Scientist: The target is a helix-turn-helix transcriptional regulator from Eubacteriales: MDYKKLKGARVAKGFTQEDMAEKLDISTKTYNRKELGIVEFNRREIAELVKALDLTNDEAGEIFLI

The starting binder is a nanobody: QVQLQESGGGLVQAGGSLRLSCAASGGTLVFKVMGWFRQAPGKEREFVAASNLSGSRTYYADSVRGRFTISRDNAKNTVYLEMNSLKPEDTAVYYCAADIFGVRYPGLEDEYLFWGQGTQVTVSS

Structure prediction before any mutation:
């Protein structure tokens, strides 16, 4: 997972980590740990990220398939 | 924001036919696999059918092979399930499922990132 590209996509949408945590139904602390690569996102959370950030197939591949 | 929405469910007599549709909306994602699962009351959700993007590879559960046909209309981001020779045992909530990365094992729920809300199919005897 490319955590820098994930952060970049979030910031480009103007979302805070708190906004993202709410969308994933997790705590802001947990989201921060996941965006730093300390804890993995599960598949439900990946689907929510793709939806919330309006990612294209190419963007999702660049973030999640490496 | 991308959503999968099923339609076409309802009540039908045994031996009848239904056509389910699942439309993807609210985004520009290309779904490399789309398919159908179903869940009857008190049972685990089970695989029904799946299709790759071109329709060149289709997959069916043994219980529906020869009776159900999956197809896609990629211009509409829609997958269809044509259900013929329906049996009371086909009564279930039917769920649309899709993935953007491709699927190694199309019969496994964990292979699919996106899910619809489900549509009820009831087959009366």
């Amino acid at each position: 997972m490319d955590y820098k590209k994930l952060k970049g996509a979030r910031v480009a949408k103007g979302f805070t980590q708190e906004d993202m945590a709410e969308k994933l139904d997790i705590s802001t602390k947990t989201y921060n740990r996941k965006e730093l690569g300390i804890v993995e996102f599960n598949r439900r959370e990946i689907a929510e990220l793709v939806k919330a950030l309006d990612l294209t197939n190419d963007e999702a591949g660049e973030i999640f398939l490496i | 924001q991308v959503q999968l929405q099923e339609s076409g469910g309802g009540l039908v007599q045994a031996g009848g036919s239904l056509r389910l549709s699942c439309a993807a909306s609210g985004g520009t994602l290309v779904f490399k696999v789309m398919g159908w699962f179903r869940q009857a009351p008190g049972k685990e959700r089970e695989f029904v059918a799946a299709s790759n993007l071109s329709g060149s590879r289709t997959y069916y559960a043994d219980s529906v092979r020869g009776r159900f046909t999956i197809s896609r209309d990629n211009a509409k981001n829609t997958v269809y399930l044509e259900m013929n020779s329906l049996k009371p045992e086909d009564t279930a909530v039917y769920y649309c499922a899709a993935d953007i990365f491709g699927v190694r094992y199309p019969g496994l729920e964990d292979e699919y990132l996106f899910w619809g809300q489900g549509t009820q199919v009831t087959v009366s005897s």

How does it sit?

Colleague: Every structure and effect on binding here is computed, not measured. Numbering is sequential along each chain, with no antibody scheme. In the binder's CDR1 loop, L29 rests on target V50, T56 and N57. In CDR3, D99 forms a salt bridge with target R43, while I100, F101, L113 and F114 cover a largely helical surface including target R43, A47 and V50. Framework Q1 and V2 lean on target K51.

Scientist: The first trial makes the binder mutations S56->D + E111->Q. What happens?

Colleague: Binder S56, in CDR2, has no steady contact, and E111 has a backbone hydrogen bond to target R43. The predicted effect is positive, making this the incumbent, the best design so far and the base for further mutations. Q111 only grazes R43, but binder I100 gains a backbone hydrogen bond to target N57, and L113 reaches target I46. CDR3 may settle better, though neither mutation is isolated.

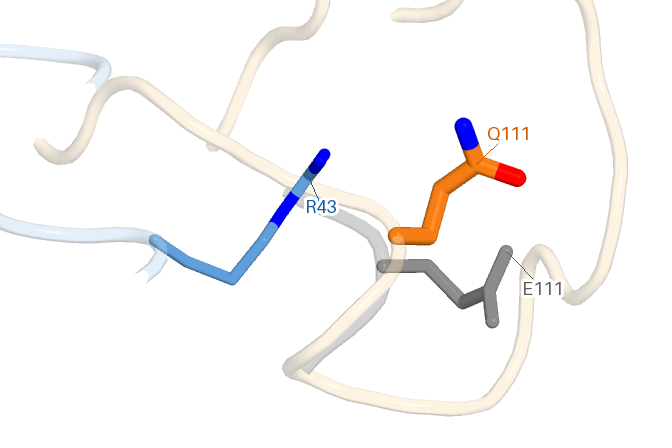
E111->Q beside target R43, with the old side chain gray, the new one orange and target residues blue. Each close-up shows one of several predicted models, with close polar atoms joined by dashes; the text goes by what most predictions agree on, which may be fewer bonds.

Scientist: What about V30->Y + I100->M + F101->Q?

Colleague: V30 and I100 both make backbone hydrogen bonds to target N57. I100 also touches target V50, and F101 lies against target A60 and L65. The combination is computed to be highly unfavorable. No reliable pose emerges; replacing an aromatic ring with a polar amide may cost hydrophobic packing.

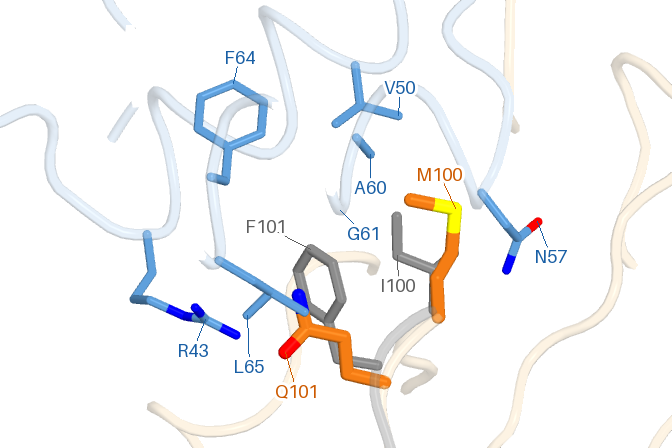
I100->M + F101->Q overlaid on the earlier pose, near target V50, N57, A60 and L65.

Scientist: And V30->T + R104->P?

Colleague: V30 bonds to target N57, while R104, in CDR3, sits near the like charge of target R43. The predicted effect is strongly negative, leaving the pose uncertain. Threonine's polarity or proline's backbone constraint could outweigh any relief from repulsion.

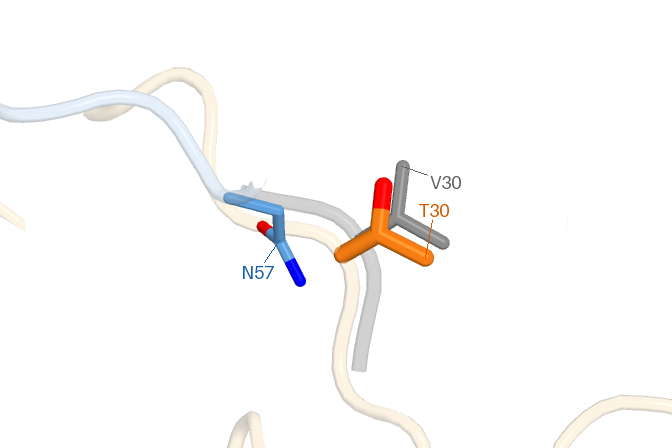
V30->T beside target N57.

Scientist: How does L29->T + K32->T fare in CDR1?

Colleague: L29 nestles against target V50, T56 and N57, and K32 just brushes N57. This pair is computed to be very unfavorable, with no dependable placement. Shorter, more polar threonine probably covers that patch less well than leucine.

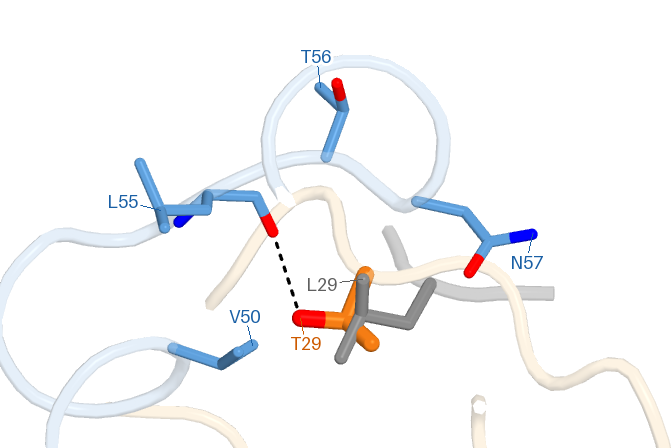
L29->T among target V50, L55, T56 and N57.

Scientist: What comes of V30->G + Q111->D?

Colleague: V30 holds its backbone bond to target N57, and Q111 grazes target R43. The predicted effect is sharply negative, and the pose is unresolved. Aspartate might suit a nearby arginine, but glycine removes a side chain and may loosen CDR1.

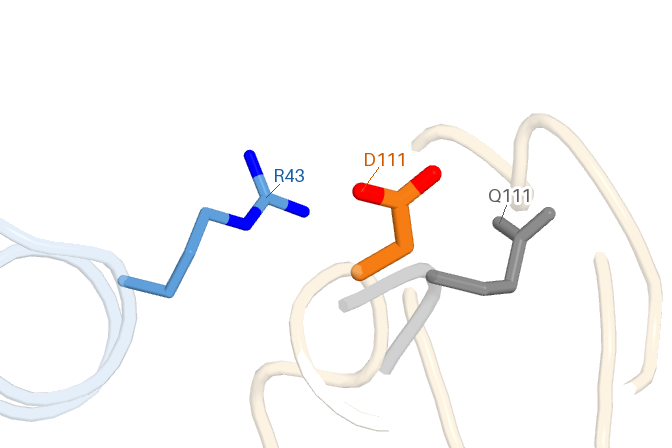
Q111->D overlaid on the earlier pose, beside target R43.

Scientist: And T28->R + G107->D?

Colleague: T28, in CDR1, scarcely reaches target N57, and G107, in CDR3, has no stable partner. The pair is computed to be favorable and joins the incumbent. R28 forms salt bridges with target D54 and E59, hydrogen-bonds to the D54 backbone and lies against target T56. D107 makes no steady contact, so a long, positive side chain reaching an acidic patch is the likelier explanation.

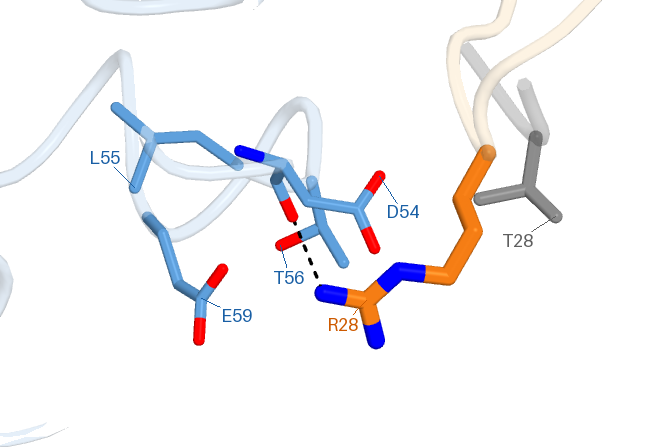
T28->R with target D54, L55, T56 and E59.

Scientist: What does V30->S + G102->D + R104->D do?

Colleague: V30 bonds to target N57, G102 has no regular contact, and R104 neighbors target R43. Here the predicted effect is strongly negative. With no trustworthy pose, I can only suggest that serine gives up useful nonpolar bulk, or that two new acids disturb CDR3.

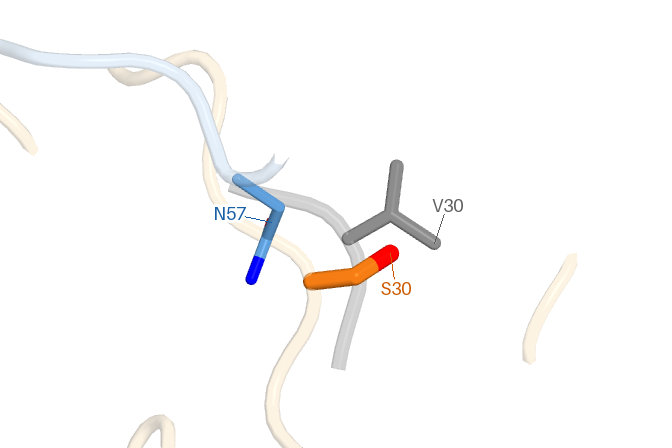
V30->S beside target N57.

Scientist: How about R28->H + F101->Y?

Colleague: R28 bridges target D54 and E59, and F101 rests on target A60 and L65. These mutations are computed to be highly unfavorable, and the binder cannot be placed confidently. Histidine, shorter and mostly neutral, probably loses the salt bridges, while tyrosine brings a hydroxyl to a nonpolar patch.

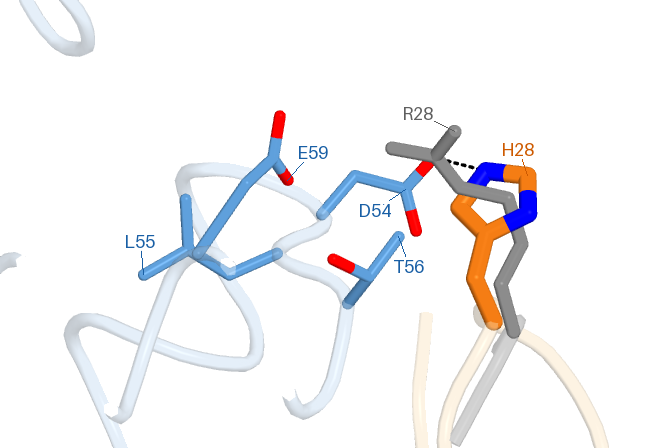
R28->H with target D54, L55, T56 and E59.

Scientist: What happens with L29->I + V30->I + L113->F?

Colleague: At this point L29 touches target V50 and T56, V30 bonds to target N57, and L113 meets target R43 and I46. The predicted effect is positive, and all three carry forward. I29 adds contact with N57, I30 keeps the bond, and F113 spreads across target R43, R44 and A47. Binder F101 shifts from target A60 toward R43 and I46, and Q1 touches target K51. Broader packing on the helix plausibly outweighs losing binder D99's salt bridge and I100's hydrogen bond, though no single mutation can be credited.

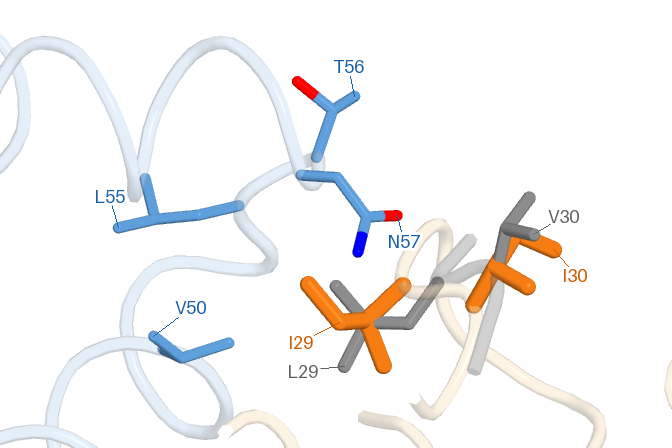
L29->I + V30->I among target V50, L55, T56 and N57.

Scientist: And I29->L + I30->T + R104->L?

Colleague: I29 covers target V50, T56 and N57, I30 bonds to N57, and R104 presses against target R43. The set is computed to be very unfavorable, yielding no credible pose. Leucine served at 29 earlier, so suspicion falls more on polar T30 or the loss of R104.

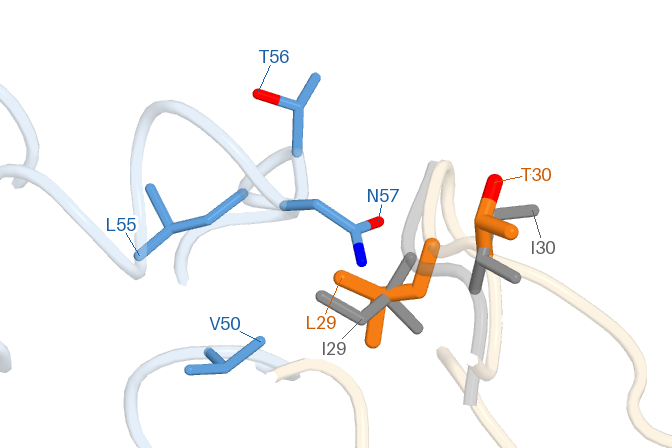
I29->L + I30->T among target V50, L55, T56 and N57.

Scientist: What about G27->R + R28->H + F113->Q?

Colleague: G27 skims target D54, R28 pairs with target D54 and E59, and F113 covers target R43, R44 and A47. The predicted effect is heavily negative. The new contacts are uncertain, but charge pairing and aromatic packing probably both suffer, and an arginine one position earlier apparently cannot compensate.

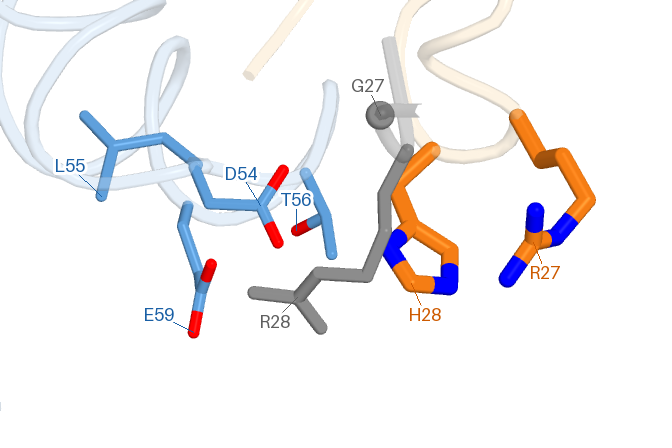
G27->R + R28->H with target D54, L55, T56 and E59.

Scientist: How does V103->T + L108->R turn out?

Colleague: Neither CDR3 residue steadily touches the target. The predicted effect is negative, so the incumbent stays. The replacements make no steady contact either. Binder D99 regains its salt bridge to target R43 as R104 moves off it, and binder F114 replaces I100 on target V50. These shifts do not clearly explain the decline.

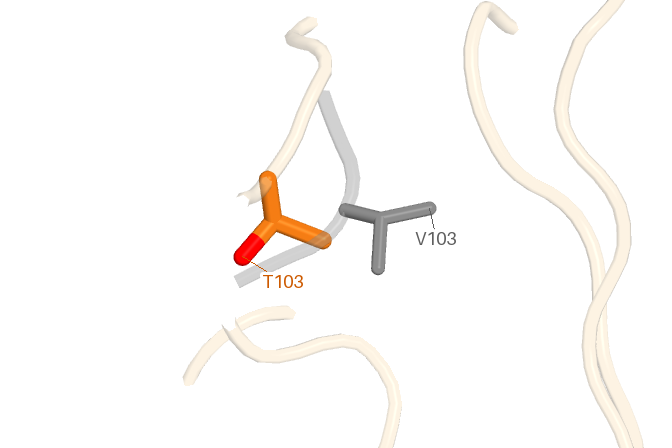
V103->T, with no target residue close enough to draw.

Scientist: And G26->N + I29->H?

Colleague: G26 lightly touches target D54, and I29 sits on target V50, T56 and N57. This is computed to be highly unfavorable, without a settled pose. A polar ring may fit poorly against V50, or CDR1 may need glycine's flexibility.

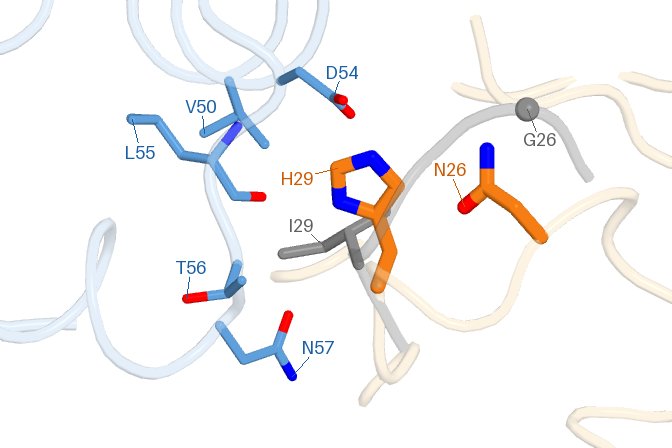
G26->N + I29->H near target V50, D54, T56 and N57.

Scientist: What follows from G26->Q + I29->L + I30->V?

Colleague: G26 brushes target D54, and both isoleucines engage target N57. The predicted effect is strongly negative, and the placement is unreliable. L29 and V30 were tolerated together earlier, which points toward the lost glycine, although the surroundings have since changed.

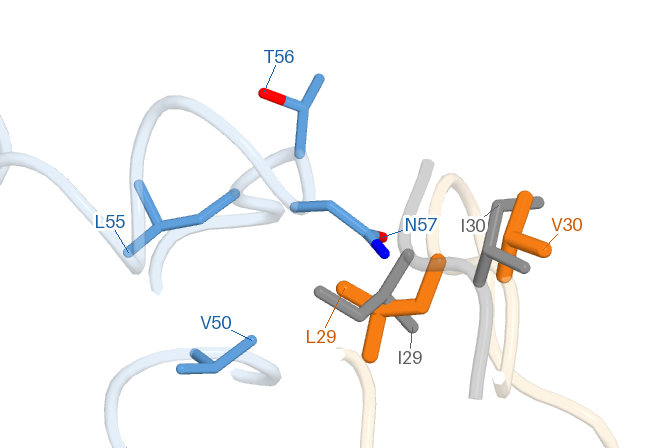
I29->L + I30->V among target V50, L55, T56 and N57.

Scientist: What about G26->A + I30->S?

Colleague: G26 lies at the edge of target D54, and I30 bonds to target N57. The pair is computed to be very unfavorable, with no clear pose. Serine could make the same backbone bond, so altered loop shape from either mutation is a plausible cause.

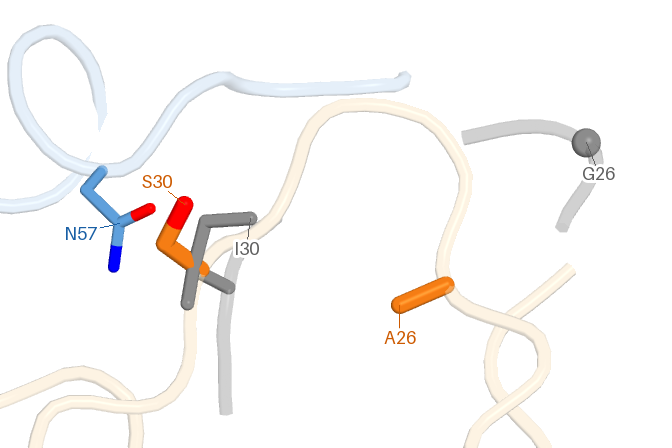
G26->A + I30->S with target N57.

Scientist: And G27->Y + F113->W?

Colleague: G27 grazes target D54, and F113 lies across target R43, R44 and A47. The predicted effect is steeply negative, and no pose is convincing. Tryptophan may be too large for that helix surface, or tyrosine may distort the CDR1 turn.

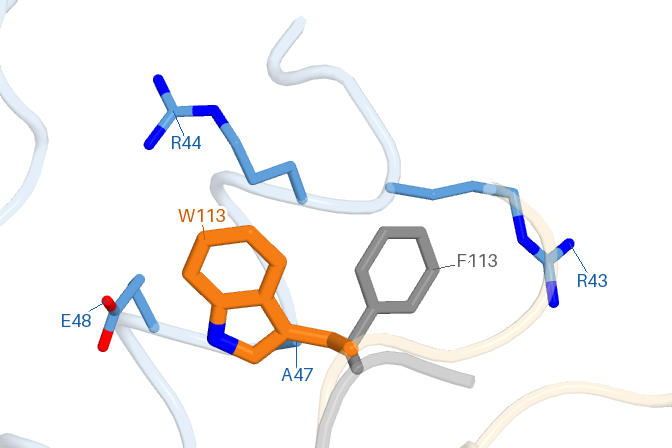
F113->W against target R43, R44, A47 and E48.

Scientist: What does V33->Y + V103->T give?

Colleague: Neither V33, in CDR1, nor V103 has a lasting target contact. The pair is computed to be favorable and enters the incumbent. The new residues also lack steady contacts, while binder R104 leaves target R43. That might ease repulsion, but it also happens with V103->T + L108->R, so contacts do not explain the gain. The partner mutation seems to matter, perhaps through Y33 supporting the loops.

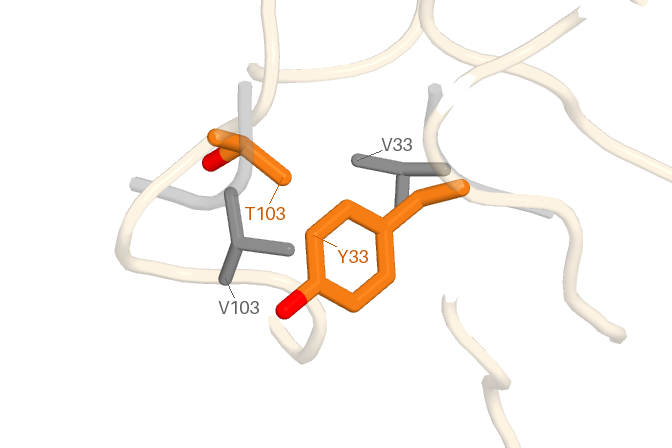
V33->Y + V103->T, with no target residue close enough to draw.

Scientist: How about I30->N + F114->L?

Colleague: I30 bonds to target N57, and F114 rests on target A47 and K51. The predicted effect is strongly negative, leaving the pose in doubt. Polar asparagine may unsettle CDR1, and leucine may cover less of the helix than the ring does.

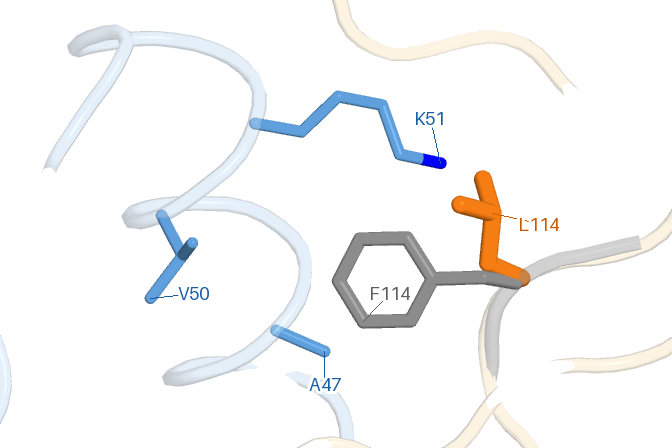
F114->L overlaid on the earlier pose, near target A47, V50 and K51.

Scientist: And I30->F + F114->L?

Colleague: The same contacts are involved: I30 with target N57, and F114 with target A47 and K51. This too is computed to be highly unfavorable, without a reliable pose. The shared F114->L could explain both results, but phenylalanine may also be too bulky at 30.

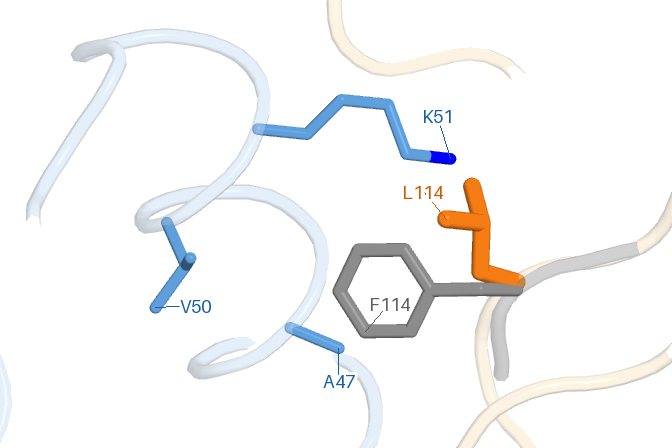
F114->L placed on the earlier pose, beside target A47, V50 and K51.

Scientist: Which design is best overall?

Colleague: The incumbent carrying T28->R + L29->I + V30->I + V33->Y + S56->D + V103->T + G107->D + E111->Q + L113->F. Against the start, the predicted effect is strongly positive, and the modelled interface is confident.

Its sequence is: QVQLQESGGGLVQAGGSLRLSCAASGGRIIFKYMGWFRQAPGKEREFVAASNLSGDRTYYADSVRGRFTISRDNAKNTVYLEMNSLKPEDTAVYYCAADIFGTRYPDLEDQYFFWGQGTQVTVSS

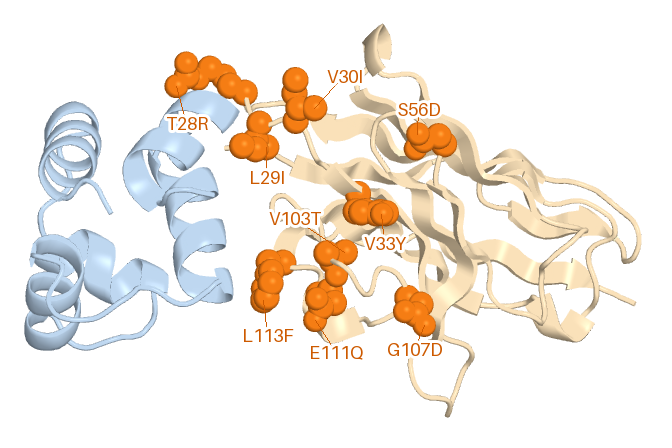
The final complex, with the target pale blue, the binder pale orange and side chains that differ from the start as orange spheres.

Scientist: So what does this target want from a binder?

Colleague: The predictions favor hydrophobic coverage of its helix beside a charged anchor. Binder R28 supplies the long, positive side chain for target D54 and E59. Aliphatic I29 and I100 cover target V50, while I30 makes a backbone bond to target N57. Phenylalanines suit the remaining surface: binder F101 on target R43, I46 and I66, F113 on target R43, R44 and A47, and F114 on target A47 and K51.

They also favor keeping glycine at binder positions 26 and 27, and isoleucine or valine at 30. They argue against histidine at 28, polar residues at 29 or 30, and exchanging those phenylalanines for polar, smaller or bulkier residues. Because every trial combines mutations, each of these preferences remains an inference.